Substitutions in a nanobody designed against a TusA family sulfurtransferase

The target, a sulfurtransferase TusA family protein from Oceanospirillales, has the sequence: MQTNIKQDIIDASGLACPLPLLKVKQWLARAEPGARLRVIADDPGSARDIPRFLAASPHQLLRETRTDNIWVGEIEAGQ

The starting nanobody (VHH) has the sequence: QVQLVESGGGLVQAGGSLRLSCAVSGRTDSIAHAGWFRQAPGKEREFVATILWNRGIPLYADSVKGRFTISRDTAKNMVFLQMNSLKIEDTALYYCAVFLRDPRGEPNIYSATIYWGQGTQVTVSS

Modelled complex:
Amino acid sequence: MQTNIKQDIIDASGLACPLPLLKVKQWLARAEPGARLRVIADDPGSARDIPRFLAASPHQLLRETRTDNIWVGEIEAGQ
Amino acid sequence: QVQLVESGGGLVQAGGSLRLSCAVSGRTDSIAHAGWFRQAPGKEREFVATILWNRGIPLYADSVKGRFTISRDTAKNMVFLQMNSLKIEDTALYYCAVFLRDPRGEPNIYSATIYWGQGTQVTVSS
């Protein structure tokens, strides 16, 4: 029996600081270790604030990019 | 109800280039993003690159940054991977993938289900 893999997405486009980071924190608070999240944000602060938060946390930023003022990141939940 | 057909794999010498293509049919109006993963013998399938479907913004694994370029054609529902400066370590079965948005999700917070193609073999020789 084969189950489909799912990835959660937070599309925070159009949301002002600090709402994108708050949504990421809320998701992480409920996530099992190893769970994966894709985040899209276009406010000026998220490209700085989300990586900075994760660096001080048990969670990992696996990859990120910034193009045309849009930040996209993939996060793995830690303990 | 989505089908993915990869092509473009083959045998190439280290330092060479290949271009992979993936044709997507079926539920193409639900694609959140699409990408490429690869699996070498005895290893787990690993992320190579994805691209946001509507905005065209790519993400890359660190091991391929600067060498691989992902692109897509939303009119033809195609995904591409241009692979330059190939290394022996790039040898793997390369899978096209699409992440289809769950139709019952909220506009800003949702899940996407990953669907895989059958894979195309890339073999890099010295």
């Amino acid at each position: 029996m084969q189950t489909n893999i799912k990835q959660d997405i937070i599309d925070a486009s159009g949301l002002a600081c600090p709402l994108p980071l708050l949504k990421v924190k809320q998701w992480l608070a409920r996530a099992e270790p190893g769970a994966r999240l894709r985040v899209i944000a276009d406010d000026p602060g998220s490209a700085r604030d989300i990586p900075r938060f994760l660096a001080a946390s048990p969670h990992q930023l696996l990859r990120e990019t910034r193009t045309d003022n849009i930040w996209v990141g993939e996060i793995e939940a830690g303990q | 109800q989505v089908q993915l057909v990869e092509s473009g794999g083959g045998l190439v010498q280290a330092g060479g280039s290949l271009r992979l293509s993936c044709a997507v049919s079926g539920r193409t109006d639900s694609i959140a993003h699409a990408g490429w993963f690869r699996q070498a013998p005895g290893k787990e399938r690993e992320f190579v690159a994805t691209i946001l479907w509507n905005r065209g913004i790519p993400l890359y694994a660190d091991s391929v940054k600067g060498r691989f370029t992902i692109s897509r054609d939303t009119a033809k529902n195609m995904v591409f991977l241009q692979m330059n400066s190939l290394k022996i370590e790039d040898t793997a079965l390369y899978y096209c993938a699409v992440f289809l948005r769950d139709p019952r999700g909220e506009p800003n917070i949702y899940s996407a289900t990953i669907y895989w193609g059958q894979g195309t073999q890339v073999t890099v020789s010295s």

The site consists mainly of the target's strands and its N-terminal segment. The binder's CDR3 pairs backbone to backbone with the target strand from Ile5 to Asp11, while CDR2 covers a neighbouring patch that includes target Arg38, Ile40 and residues between Arg63 and Val72. Residues are numbered sequentially along each chain, not by an antibody scheme. All structures and effects on binding are a model's predictions, and none has been measured. Each design modifies the baseline, the best design so far, and is compared with it.

Design 1 carries I57L in CDR2 and N108G in CDR3, which are predicted to diminish binding greatly. Leu57 keeps the isoleucine's contacts with target Thr67 and Ile70 and adds Thr65 and Val72. Gly108 still pairs with the backbone of target Asp11 but lacks the asparagine's additional hydrogen bond there. That loss, along with glycine's flexibility, may loosen the end of the paired strand.

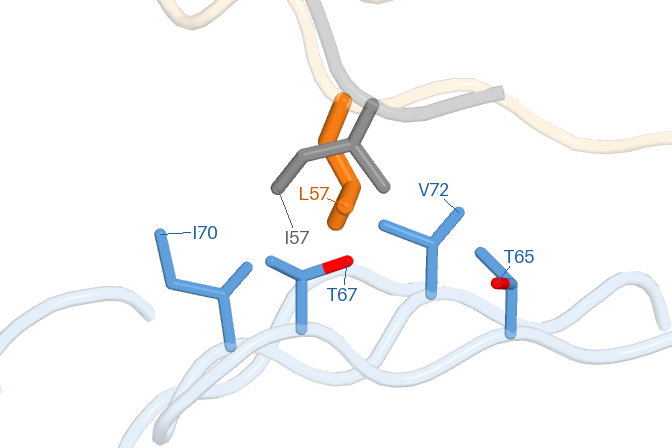
I57L beside target Thr65, Thr67, Ile70 and Val72, with the old side chain in gray, the new one in orange and target residues in blue. Dashes in these pictures mark polar contacts in a single prediction; the description keeps to bonds found in a majority of the models.

Design 2 combines T50S in CDR2 with F99S in CDR3, and the pair is predicted to diminish binding. Ser50 preserves the hydrogen bond to target Arg38, but Ser99 only grazes target Gln7, against which the phenylalanine ring rested. The binder's His33 also loses its hydrogen bond to Gln7, so poorer coverage of that residue is a plausible cause.

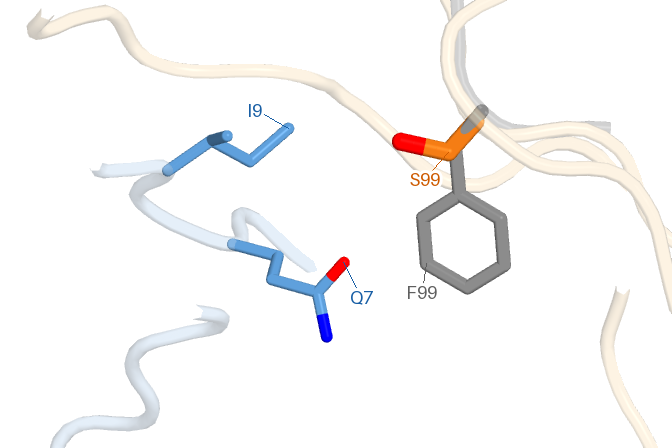
F99S with target Gln7 and Ile9.

In design 3, the CDR3 substitutions N108L and Y110N are predicted to diminish binding sharply. Both positions keep their backbone pairing. Leu108 trades the extra hydrogen bond to target Asp11 for contact with target Leu15, while the small, polar Asn110 cannot reproduce the tyrosine's packing on target Ile9. Backbone pairing alone appears insufficient.

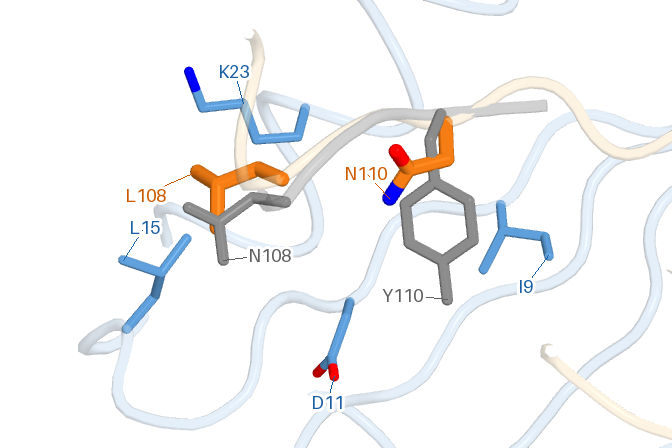
N108L and Y110N with target Ile9, Asp11, Leu15 and Lys23.

P58T in CDR2 and A112L in CDR3 make up design 4, which is predicted to diminish binding. Position 58 hardly meets the target in either form. Leu112 adds packing on target Gln7, Asp8 and Ile9, but binder Asp102 loses its salt bridge to target Lys6, and binder Ile114 its backbone bond to target Ile5. The added bulk may push the paired strands apart.

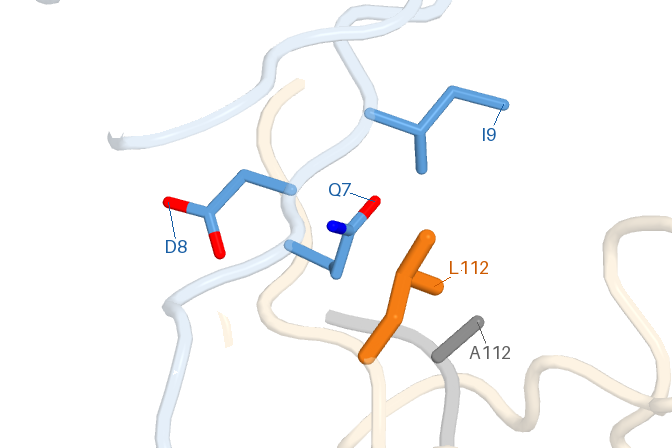
A112L with target Gln7, Asp8 and Ile9.

Design 5 pairs I57L with L59W, both in CDR2, and is predicted to diminish binding severely. The model cannot place this binder reliably, so its contacts are unknown. The original Leu59 lies among target Arg38, Arg63, Glu64, Thr65 and Val72, where tryptophan may be too large, although I57L could also contribute.

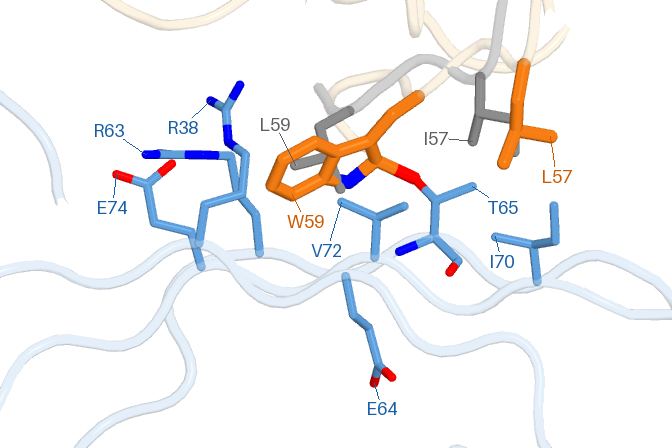
L59W and I57L with target Arg38, Arg63, Glu64, Thr65, Ile70, Val72 and Glu74.

With L52I in CDR2 and I114W in CDR3, design 6 is predicted to diminish binding substantially. Ile52 touches target Ile40, as leucine did. Trp114 still contacts target Ile5 but no longer pairs with its backbone. The backbone bond from binder Ala112 to target Gln7 and the salt bridge to target Lys6 also vanish, suggesting that the large ring pries this end of CDR3 away.

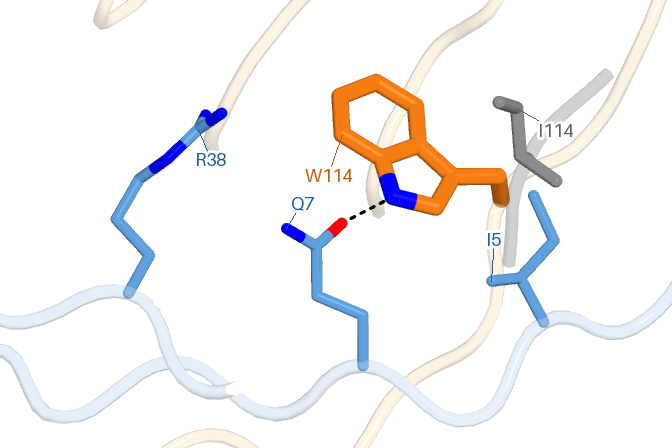
I114W with target Ile5, Gln7 and Arg38.

Design 7 introduces H33S in CDR1 and D102E in CDR3, which together are predicted to boost binding. Histidine hydrogen-bonded to target Gln7 and leaned on target Arg38, whereas the smaller Ser33 hydrogen-bonds to Arg38 itself. Glu102 keeps the salt bridge to target Lys6 and, being a methylene longer, also lies against that side chain. Either change could supply the gain, and both enter the baseline.

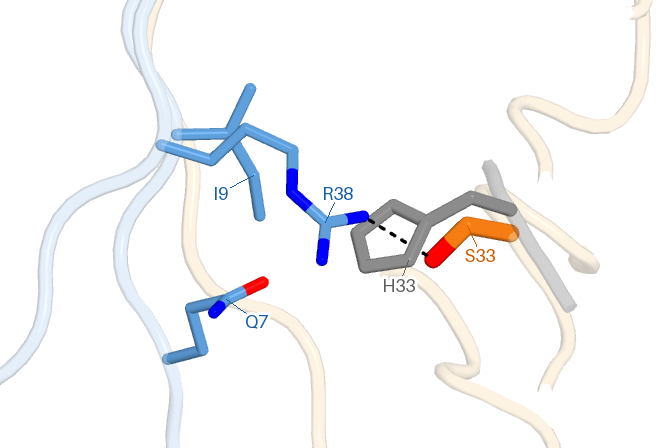
H33S with target Gln7, Ile9 and Arg38.

In design 8, L52I and I114A are predicted to boost binding. Ile52 now reaches target Arg38 and Val72 as well as Ile40. Ala114 retains both the backbone bond and the packing with target Ile5, so a methyl group seems enough here. Binder Glu102 keeps only its salt bridge with target Lys6. The contrast with design 6, which shares L52I, points to tryptophan as the problem there, though the backgrounds differ. This design becomes the baseline.

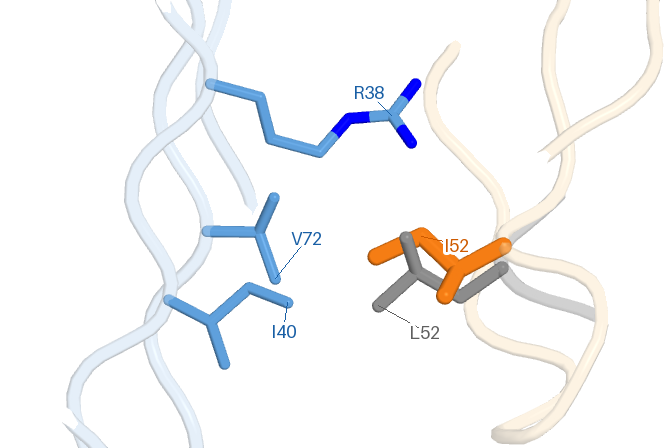
L52I with target Arg38, Ile40 and Val72.

Design 9, with I52L and L59Y, is predicted to diminish binding markedly. Restored Leu52 touches only target Ile40, and Tyr59 misses target Val72 and Glu74, which Leu59 reaches in the baseline. Binder Ile57 also leaves Val72, and binder Arg55 loses a salt bridge to target Asp11. CDR2 seems to sit less snugly on its patch.

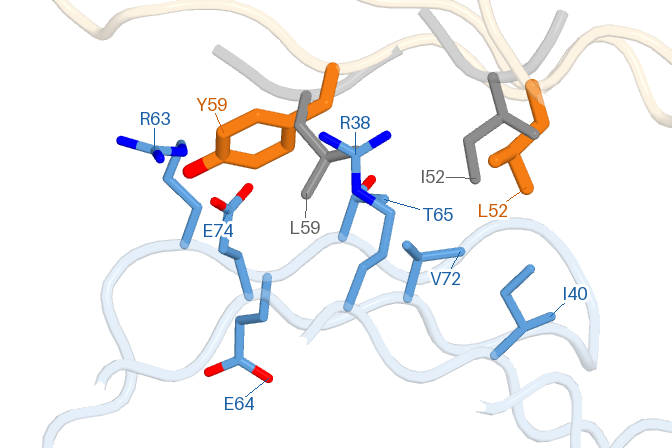
L59Y and I52L with target Arg38, Ile40, Arg63, Glu64, Thr65, Val72 and Glu74.

L59V and the CDR3 substitution I109A, in design 10, are predicted to leave binding about the same. Of the leucine's partners, Val59 keeps only target Arg63. Ile109 merely skims the target in the baseline, so shortening it removes little. The contacts do not explain why the loss at position 59 is tolerated. Neither substitution is kept.

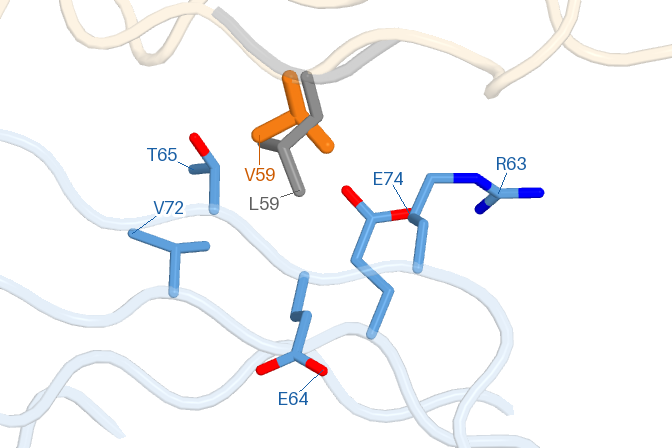
L59V with target Arg63, Glu64, Thr65, Val72 and Glu74.

Design 11 carries S33A and I109M and is predicted to diminish binding strongly. Ala33 lacks the hydroxyl that bonded to target Arg38. The longer Met109 reaches target Ile10 and Trp27, but binder Glu102 loses its salt bridge to target Lys6. The new hydrophobic contacts apparently fail to repay the polar ones.

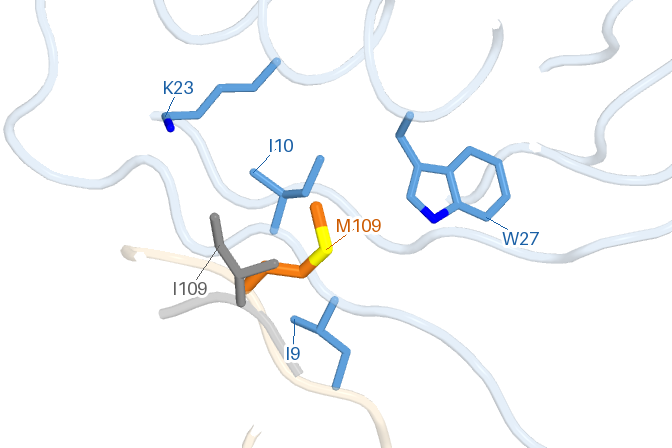
I109M with target Ile9, Ile10, Lys23 and Trp27.

For design 12, N108S and A114V are predicted to diminish binding. Ser108 and Val114 keep their backbone bonds and packing with target Asp11 and Ile5, respectively, so the contacts offer no clear explanation. Valine's branched side chain may fit less comfortably than alanine's methyl.

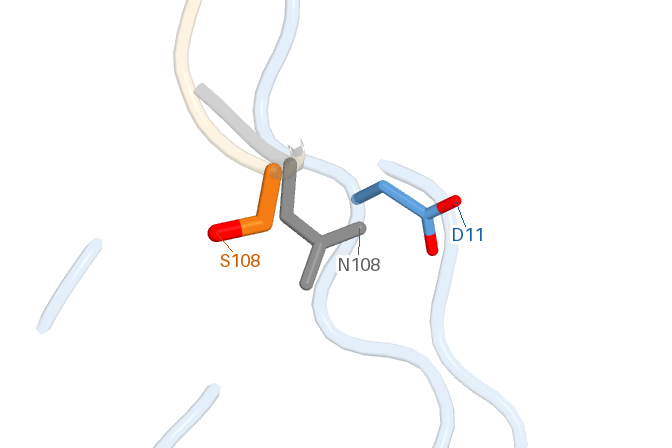
N108S with target Asp11.

Design 13 combines E102D and T113N in CDR3 and is predicted to diminish binding greatly. Asp102 makes no stable contact, and Asn113 gives up the threonine's packing on target Asn4. Aspartate did reach target Lys6 in the starting design, so its shorter length is probably not the whole cause. Changing position 113 may also shift the loop.

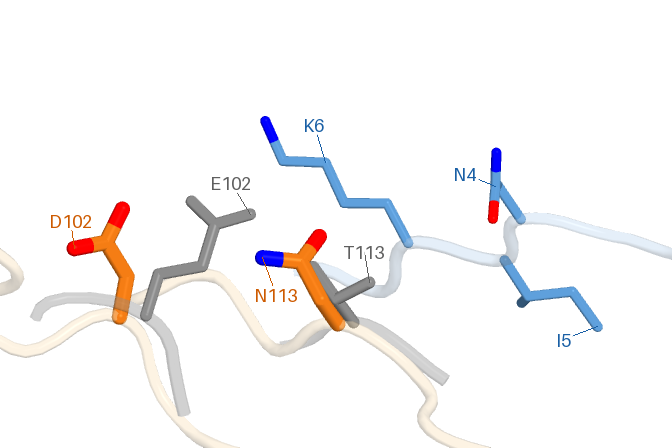
T113N and E102D with target Asn4, Ile5 and Lys6.

I52V and I57R, in design 14, are predicted to diminish binding severely, and no dependable binding arrangement emerges. In the baseline these isoleucines cover target Ile40, Ile70 and Val72. Shortening one and replacing the other with a long, charged side chain probably spoils the match to this hydrophobic patch.

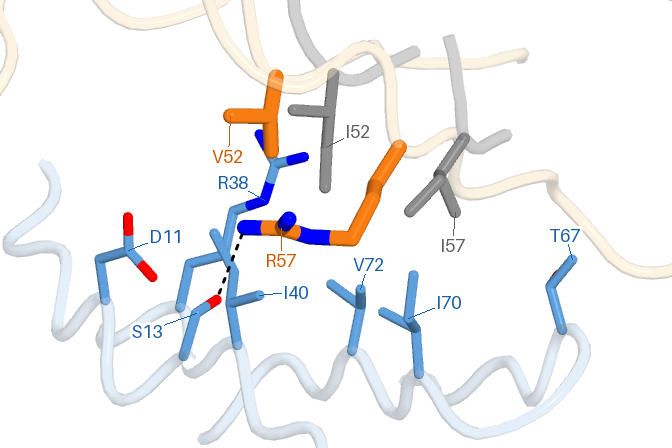
I57R and I52V with target Asp11, Ser13, Arg38, Ile40, Thr67, Ile70 and Val72.

Design 15 introduces N108D and A114I, which are predicted to diminish binding sharply. Asp108 gains a salt bridge to target Lys23 but places a negative charge beside target Asp11, on which it no longer packs. Ile114 keeps the contacts with target Ile5, yet binder Trp116 loses a hydrogen bond to target Thr3, and the Lys6 salt bridge breaks. Repulsion and crowding may both contribute.

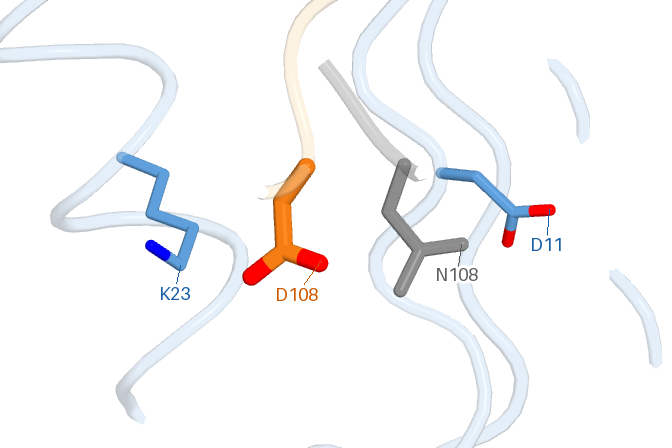
N108D with target Asp11 and Lys23.

In design 16, the CDR3 substitutions S111L and Y115M are predicted to diminish binding substantially. Leu111 cannot make the serine's hydrogen bond to target Asp8 and instead rests on target Lys6, possibly displacing binder Glu102, whose salt bridge disappears. Position 115 has little target contact before or after, making S111L the likelier cause.

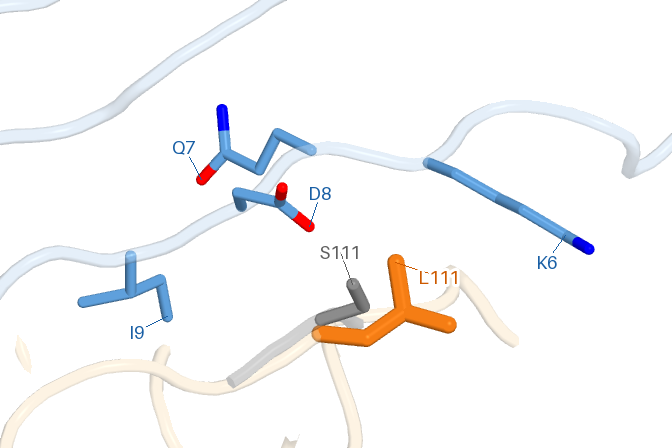
S111L with target Lys6, Gln7, Asp8 and Ile9.

Design 17, with L59D and Y115S, is predicted to diminish binding strongly. Asp59 forms a salt bridge with target Arg63 but loses target Glu64, Thr65, Val72 and Glu74, while Ser115 has no lasting contact. Valine lost the same partners in design 10 without an overall cost, so a negative charge near the target's glutamates is the more plausible fault.

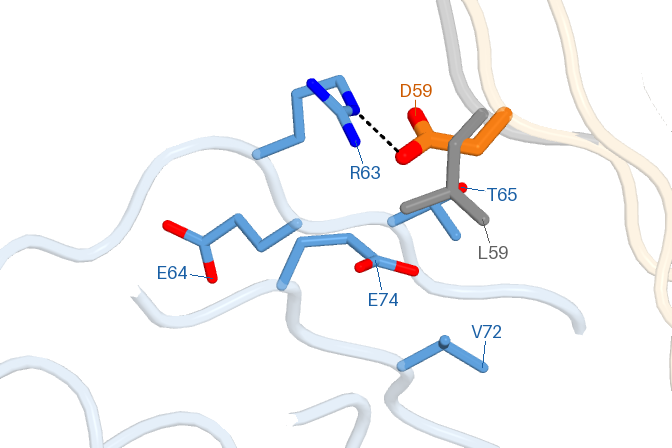
L59D with target Arg63, Glu64, Thr65, Val72 and Glu74.

S33Y and I109Y give design 18, which is predicted to diminish binding markedly. Tyr33 exchanges the hydrogen bond to target Arg38 for one to Gln7 and adds packing, while Tyr109 bonds to target Asp8. However, binder Ile52, Asn108 and Ala114 lose their packing on target Arg38, Asp11 and Ile5, respectively. The large rings may hold the surfaces apart.

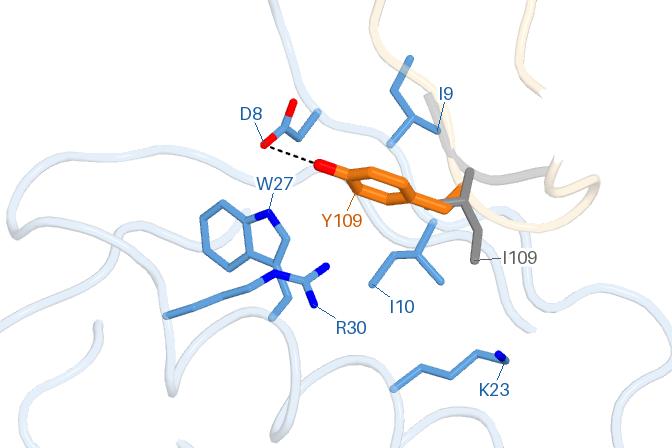
I109Y with target Asp8, Ile9, Ile10, Lys23, Trp27 and Arg30.

The best overall is design 8, which carries H33S, L52I, D102E and I114A. It has a confidently modelled interface and is predicted to bind far better than the starting nanobody. Its sequence is: QVQLVESGGGLVQAGGSLRLSCAVSGRTDSIASAGWFRQAPGKEREFVATIIWNRGIPLYADSVKGRFTISRDTAKNMVFLQMNSLKIEDTALYYCAVFLREPRGEPNIYSATAYWGQGTQVTVSS

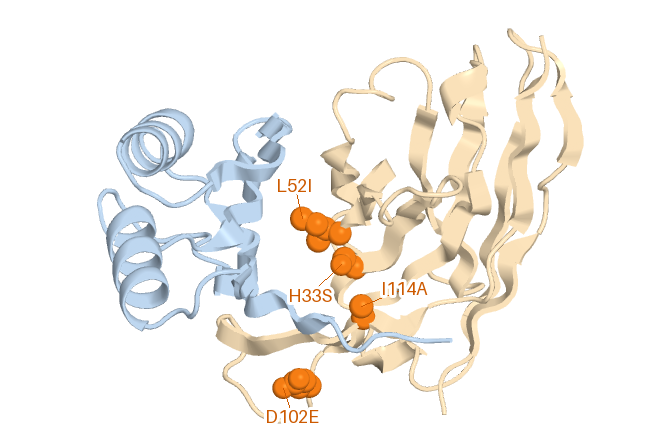
The final complex, with the target in pale blue, the binder in pale orange and side chains that differ from the start as orange spheres.

The predictions favor a binder whose CDR3 extends the target's sheet, pairing binder positions 108, 110, 112 and 114 with target Asp11, Ile9, Gln7 and Ile5. Along this strand they favor neutral, polar Asn108, aromatic Tyr110 over target Ile9, Ser111 bonding to target Asp8, Thr113 against target Asn4, and small alanines at 112 and 114. Nearby, binder Phe99 covers target Gln7, Glu102 pairs with target Lys6, and Ser33 offers a hydroxyl to target Arg38. In CDR2 they favor medium aliphatic side chains (Ile52, Ile57 and Leu59, or perhaps Val59) over the patch around target Ile40, Ile70 and Val72. Because substitutions come in pairs, each individual preference is an inference. The features to avoid appear to be added bulk at binder positions 33, 109, 111, 112 and 114, aromatic rings at 59, and charge at 57, 59 or 108, even where these create new contacts.